Editing a minibinder against an HMG box protein

The target, from an HMG box domain-containing protein of Acrobeloides nanus: MVRVKFVATNKNDSSTPGTSQLKLISKKPLPPKGAYKYWYDEHYKENFQHAQMIRKTKDNWDAYFAKRCQHLYERLKPEEKAKYKKLAEDDMARFLKEHAAFQKEQEQKEQDITNTEKNE

The starting binder, 94 residues long: VSSDESELDEDDWMLTEEELAEMYKSFEEEFEEMLKMMKLLEELEQKGPGSPAQKELAAALMQYLDDMMEEFQKNMQFYMEQLELAEKRRRKQQ

This is the structural model for those sequences.
């Protein structure tokens, strides 16, 4: 972490002080998160504890737990699924907006880099 | 040689007819969501440029669509299994 710390830094941290500091520009937005992942992460601890109460040990615990979580998700009532579908829709909108901004920053950075090369 | 991997939660696995009807109705919504994502991907392909940012966008949306399709397939499989359980229960009551 120490030497990569200015990967996200900002102006004036690099060897080219007049250019963007901009490892920030190389930062991609996080991918969109789906409805099942929102539900799974929110209920992970509870689901894990309940699964342990029913089945204390198992040879394939990871497969058992994954299958049980999938069944629990599939049993959700429509209004509960709608909550997580809404979260997923909002996160997709976040991703598309951030990606559009990321793309504009990449285009602006290419322009800035080009201008810097011309001044050399 | 089966051991005690028994169906600990057989009743916990079985949905009522009302729950099944609700699940069936949700499939249309899930399918529409997948269609919207497919249309987004088609639009990106038609714009065509291969800038690195656009390639990353397409890859992220493709992964998201793959996840949606996988979840849809698992939900459909579970639904089909539930229909089989309901049929078996009806035959026992004959």
């Amino acid at each position: 972490m120490v030497r990569v710390k200015f990967v996200a830094t900002n102006k004036n941290d690099s060897s080219t002080p007049g250019t963007s500091q901009l490892k920030l520009i190389s930062k991609k937005p996080l991918p969109p998160k789906g409805a099942y992942k929102y539900w799974y992460d929110e209920h992970y601890k509870e689901n894990f504890q309940h699964a342990q109460m029913i089945r204390k040990t198992k040879d394939n615990w990871d497969a058992y737990f994954a299958k049980r979580c999938q069944h629990l998700y599939e049993r959700l009532k429509p209004e509960e699924k709608a909550k997580y579908k809404k979260l997923a829709e909002d996160d997709m909108a976040r991703f598309l907006k951030e990606h559009a901004a990321f793309q504009k920053e990449q285009e602006q950075k290419e322009q800035d880099i080009t201008n810097t090369e011309k001044n050399e | 040689v089966s051991s005690d991997e028994s169906e600990l939660d057989e009743d916990d696995w079985m949905l009522t007819e009302e729950e099944l009807a609700e699940m069936y109705k949700s499939f249309e919504e899930e399918f529409e969501e997948m269609l919207k994502m497919m249309k987004l991907l088609e639009e990106l392909e038609q714009k065509g440029p291969g800038s690195p940012a656009q390639k990353e966008l397409a890859a992220a949306l493709m992964q998201y669509l793959d996840d949606m399709m996988e979840e849809f397939q698992k939900n459909m499989q579970f639904y089909m299994e539930q229909l089989e359980l309901a049929e078996k229960r009806r035959r026992k009551q004959q």

The site includes a target loop from Lys28 to Gly34, helical residues around Gln70 to Arg75, and a long helical stretch bearing Met92, Phe95, His99 and Phe102. The binder's third helix runs across all three regions, while its first two helices contribute contacts around target His71, Glu74 and Arg75. All the complexes here are computed models, so every binding outcome is a prediction and none is a measurement.

Q: Round 1 makes Ser26Arg in the binder's second helix. How does it compare with the start?

A: Predicted binding is far weaker, and the starting design stays. Ser26 only grazes target Lys81 and Lys85. The arginine variant cannot be placed reliably on the target, so its contacts are unknown, but a long, positive side chain beside those lysines may bring repulsion or crowding.

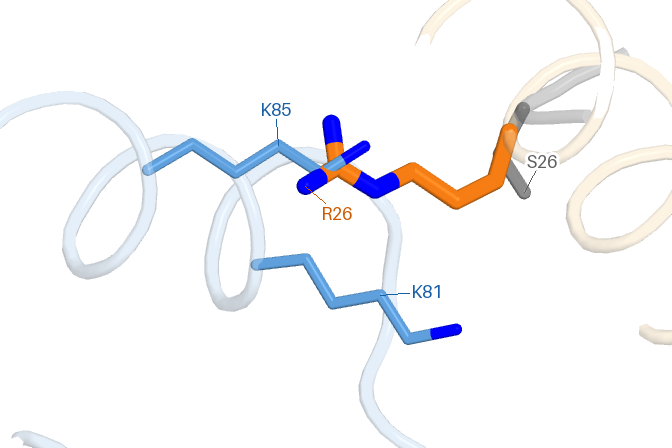
Ser26Arg, laid onto the earlier design's pose, with the old side chain gray, the new one orange, and target Lys81 and Lys85 blue. In every panel, a dashed line is a polar contact in that particular model; a bond that most other predictions lack is treated as absent in the text.

Q: What does Glu71Gln, in the third helix, do in round 2?

A: It improves predicted binding, giving a new best design so far. Both side chains rest against target Tyr36, but glutamine also hydrogen-bonds to target Gln70. An amide can donate as well as accept a hydrogen bond, which may suit this spot better than a carboxylate. Elsewhere, binder Asp12 loses a backbone hydrogen bond to target Arg75.

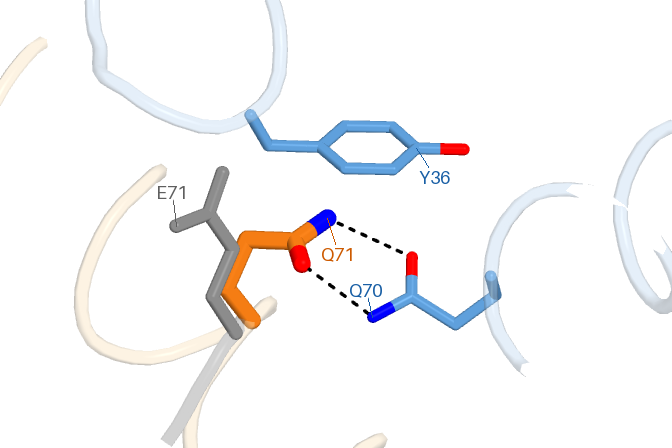
Glu71Gln beside target Tyr36 and Gln70.

Q: Round 3 tries Leu61Phe in the third helix. What follows?

A: The variant is predicted to bind far worse than the best design so far and is dropped. Leu61 lies against target Met92, whereas with phenylalanine no dependable binding arrangement emerges. Both residues are hydrophobic, so the likely problem is fitting a larger, rigid ring.

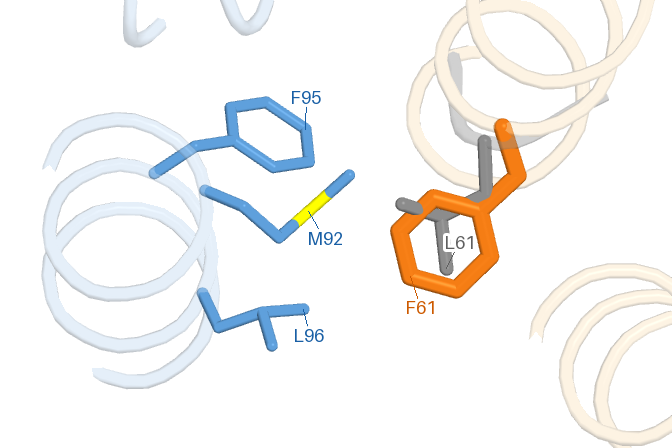
Leu61Phe with target Met92, Phe95 and Leu96.

Q: One helical turn along, how does Tyr64Phe fare in round 4?

A: Predicted binding is essentially unchanged, and tyrosine stays. Either ring contacts target Pro32, Gly34 and Met92, suggesting that the hydroxyl adds little. Binder Glu22 also comes to touch target Pro78, without evident benefit.

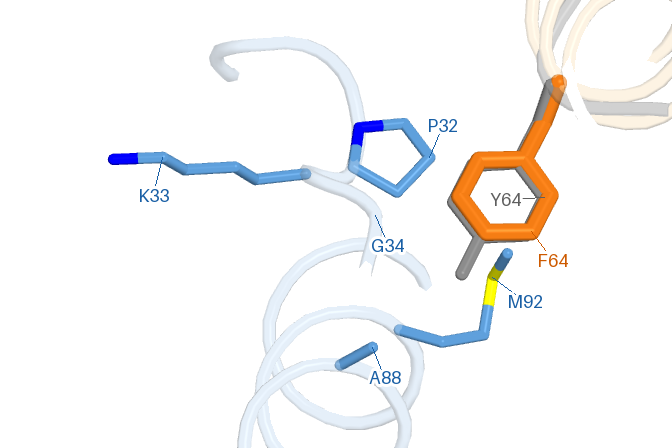
Tyr64Phe among target Pro32, Gly34 and Met92.

Q: Round 5 places Ala53Met near the start of the third helix. What is the result?

A: Predicted binding stays about level, so the edit is not kept. Alanine has a backbone hydrogen bond to target His99 and touches Phe102 and Gln103. Methionine retains these and adds packing against target His99 and Gln106, while the binder shifts and its Glu22 meets target Pro78. The contacts do not explain why this brings no gain.

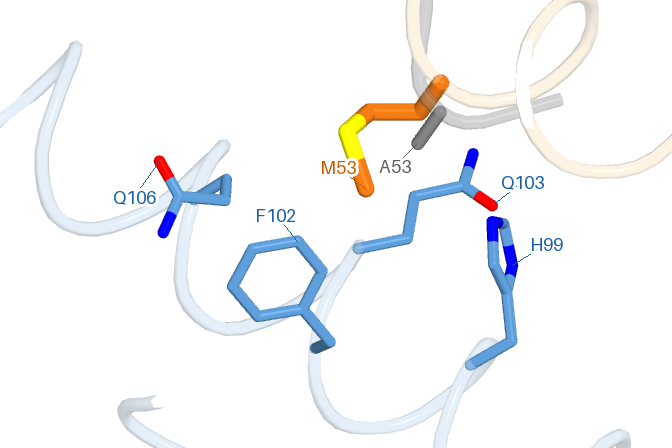
Ala53Met with target His99, Phe102, Gln103 and Gln106.

Q: Round 6 combines a loop edit with a third-helix edit, Met14Ala/Ala53Ser. Does anything change?

A: Predicted binding is much the same, and neither edit carries forward. Serine keeps the backbone bond to target His99 and the contact with Phe102, but loses Gln103. Met14 only brushes target Arg75, whereas Ala14 and its binder neighbor Trp13 form backbone hydrogen bonds to it. Binder Glu22 again reaches target Pro78. These gains and losses may cancel, or each may matter little.

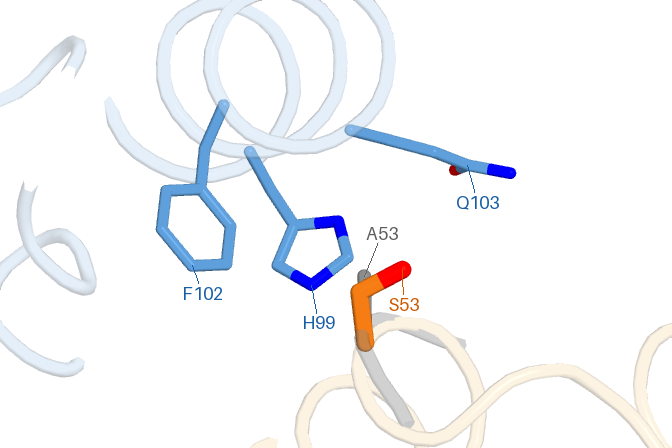
Ala53Ser with target His99, Phe102 and Gln103.

Q: What happens with Gln71Gly in round 7?

A: Predicted binding is reduced, so glutamine remains. Without a side chain, position 71 loses both the packing against target Tyr36 and the hydrogen bond to Gln70. Glycine may also loosen the helix. Binder Asp12 regains its backbone bond to target Arg75, which evidently does not compensate.

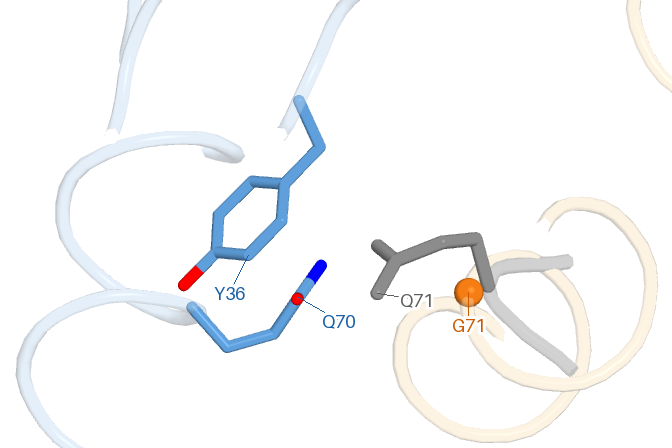
Gln71Gly beside target Tyr36 and Gln70.

Q: Round 8 edits the first and third helices with Asp11Leu/Ala53Tyr. How does the pair do?

A: Predicted binding is stronger, and both edits enter the best design so far. Tyrosine preserves alanine's contacts and extends along the target helix to Gln106, Glu107 and Glu110, hydrogen-bonding to the last. A long ring with a polar tip plausibly suits this polar surface. Position 11 makes no lasting target contact before or after, so tyrosine offers the more visible explanation, but neither edit is tested alone.

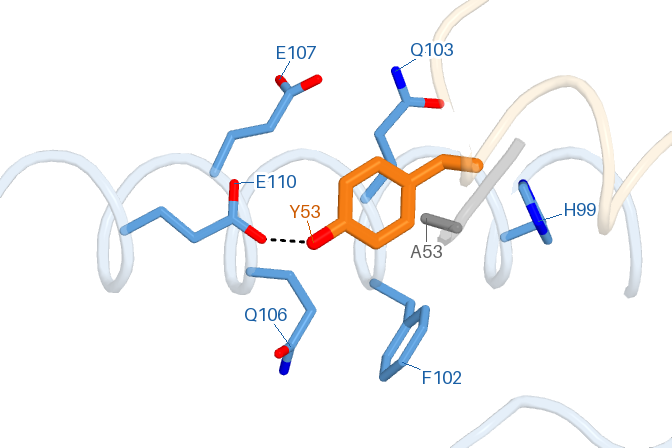
Ala53Tyr with target His99, Phe102, Gln103, Gln106, Glu107 and Glu110.

Q: What comes of Ala60Thr, in the third helix, in round 9?

A: This design is predicted to bind better and becomes the best so far. Alanine touches target Phe95, and threonine keeps that contact while reaching Pro31 in the target loop. Its short, branched side chain probably fills a little space between the two rings.

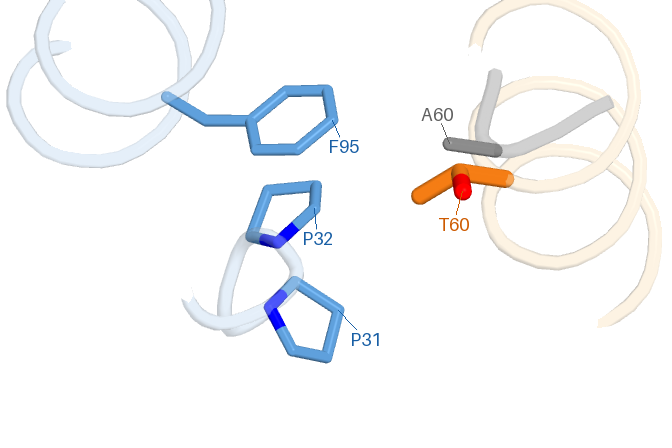
Ala60Thr with target Pro31, Pro32 and Phe95.

Q: Round 10 introduces Leu40Arg in the second helix. What is its effect?

A: There is no real change in predicted binding, and leucine stays. Leu40 has no consistent target partner, and arginine only skims target Leu96, so the position appears peripheral. A new hydrogen bond from binder Asn75 to target Gln70 brings no clear advantage.

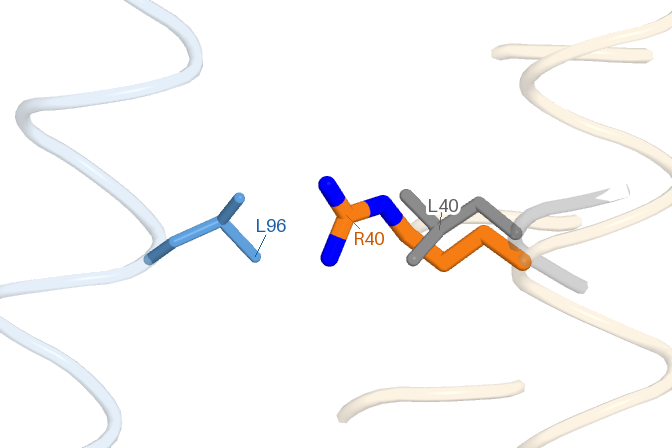
Leu40Arg near target Leu96.

Q: How does the design respond to Asn75Ala, in the third helix, in round 11?

A: Predicted binding is improved, and the edit is kept. Asparagine sits against target Glu74 and has a backbone hydrogen bond to it, while alanine hardly reaches it. The contacts do not account for the gain. Alanine's greater preference for helices, or the removal of a polar group that is costly to bury, might contribute.

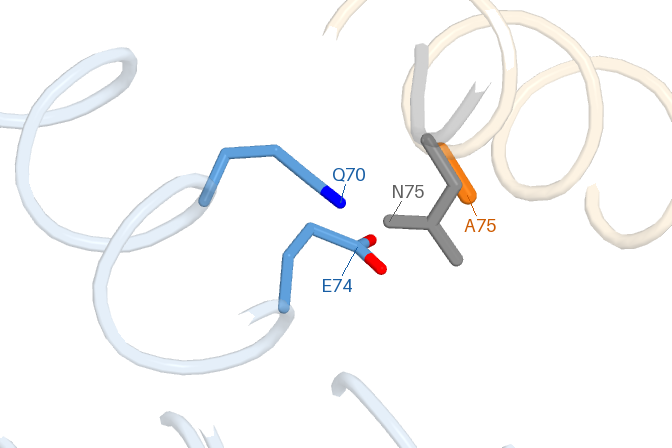
Asn75Ala beside target Gln70 and Glu74.

Q: Round 12 makes Phe78Val, farther along that helix. Where does this leave the design?

A: It is predicted to bind about as well as the best design so far, which keeps phenylalanine. The ring contacts target His71 and Glu74. Valine touches both plus Gln70, and binder Glu81 gains a salt bridge to target Lys67. A smaller hydrophobic group seems sufficient here.

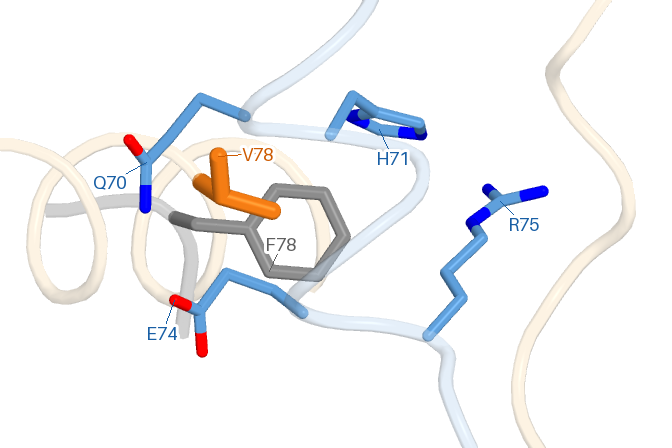
Phe78Val with target Gln70, His71, Glu74 and Arg75.

Q: In round 13, Glu56Asp shortens a side chain on the third helix. With what result?

A: Predicted binding is effectively unchanged, and glutamate stays. Aspartate gives up the packing against target Lys28 but preserves the salt bridge, suggesting that either length can present the charge. Elsewhere, binder Glu10 picks up a contact with target Ile54.

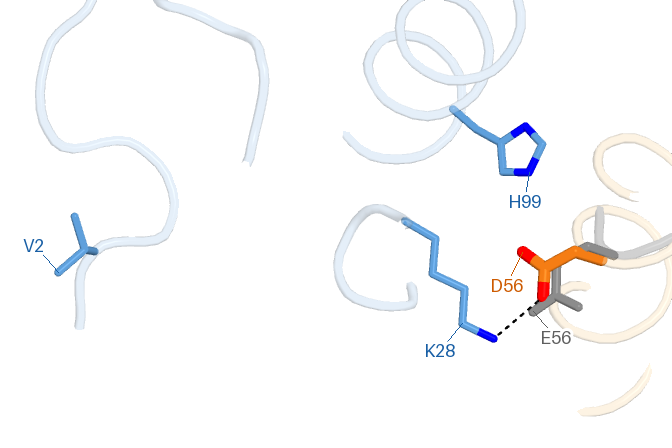
Glu56Asp with target Val2, Lys28 and His99.

Q: What does the combination Asp4Ser/Phe78Val yield in round 14?

A: It leaves predicted binding about the same, and neither edit is adopted. Position 4, in the first helix, has no persistent target contact with either residue. Val78 again adds target Gln70 to the His71 and Glu74 contacts, consistent with its behavior alone.

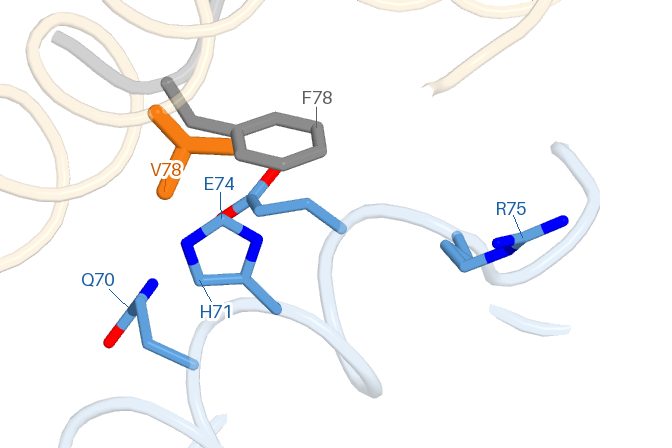
Phe78Val beside target Gln70, His71, Glu74 and Arg75.

Q: Round 15 repeats Leu40Arg, now in a binder carrying Ala75. How does it fare?

A: Again predicted binding is about unchanged, and the edit is left out. Arginine makes only a glancing contact with target Leu96, where leucine has no steady one, probably too little to matter.

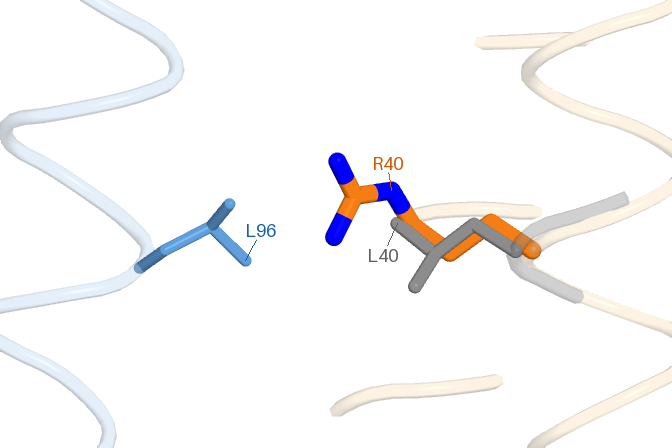
Leu40Arg with target Leu96.

Q: Round 16 applies Gln54Glu/Tyr64Leu, both in the third helix. What is the outcome?

A: Predicted binding is weaker, and both edits are discarded. Gln54 hydrogen-bonds to target Gln103, which glutamate scarcely touches. Leu64 keeps target Pro32 and Met92 but loses the ring's contact with Gly34, while binder Met37 gains a contact with Met92. Either loss, or both, could be responsible, since the edits are not separated.

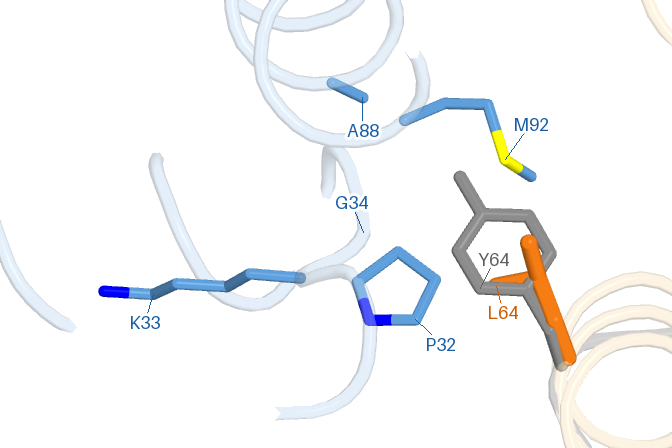
Tyr64Leu among target Pro32, Gly34 and Met92.

The best design overall comes from round 11. It carries Asp11Leu/Ala53Tyr/Ala60Thr/Glu71Gln/Asn75Ala, has a confidently modeled interface, and is predicted to bind far better than the start.

Its sequence: VSSDESELDELDWMLTEEELAEMYKSFEEEFEEMLKMMKLLEELEQKGPGSPYQKELAATLMQYLDDMMEQFQKAMQFYMEQLELAEKRRRKQQ

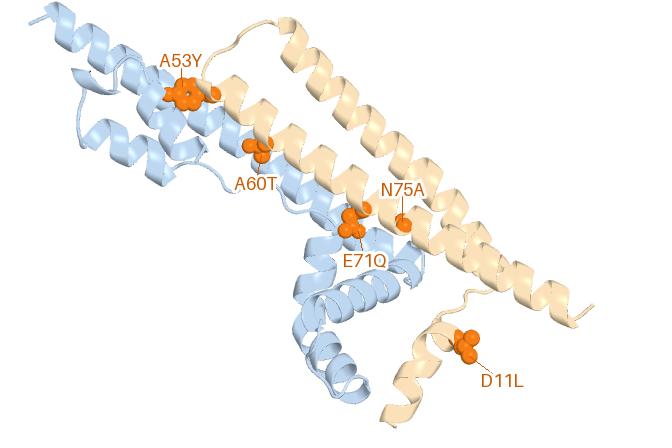
The final complex, with the target pale blue, the binder pale orange, and side chains that differ from the start as orange spheres.

Against this target, the predictions favor a long binder helix with a closely fitted, largely hydrophobic middle. Binder Leu57 and Leu61 cover target Met92, Phe95 and His99, the small, branched Thr60 reaches target Pro31, and either tyrosine or phenylalanine at 64 meets the target loop. Hydrogen bonds flank this middle, from binder Tyr53 (introduced together with Leu11) to target Glu110, from binder Gln54 to target Gln103, and from a neutral amide at 71 to target Gln70. Alanine is favored over asparagine at 75, either acid at 56 pairs with target Lys28, and phenylalanine or valine serves at 78. Outside that helix, binder Trp13 and Leu15 rest on target Arg75, and binder Glu29 pairs with target Lys85, though no edit tests them.

The predictions weigh most heavily against arginine at binder position 26 and phenylalanine at 61, and also against glycine at 71 and the Glu54/Leu64 pair. They favor side chains that match the local space and polarity, since extra contacts alone often leave predicted binding unchanged.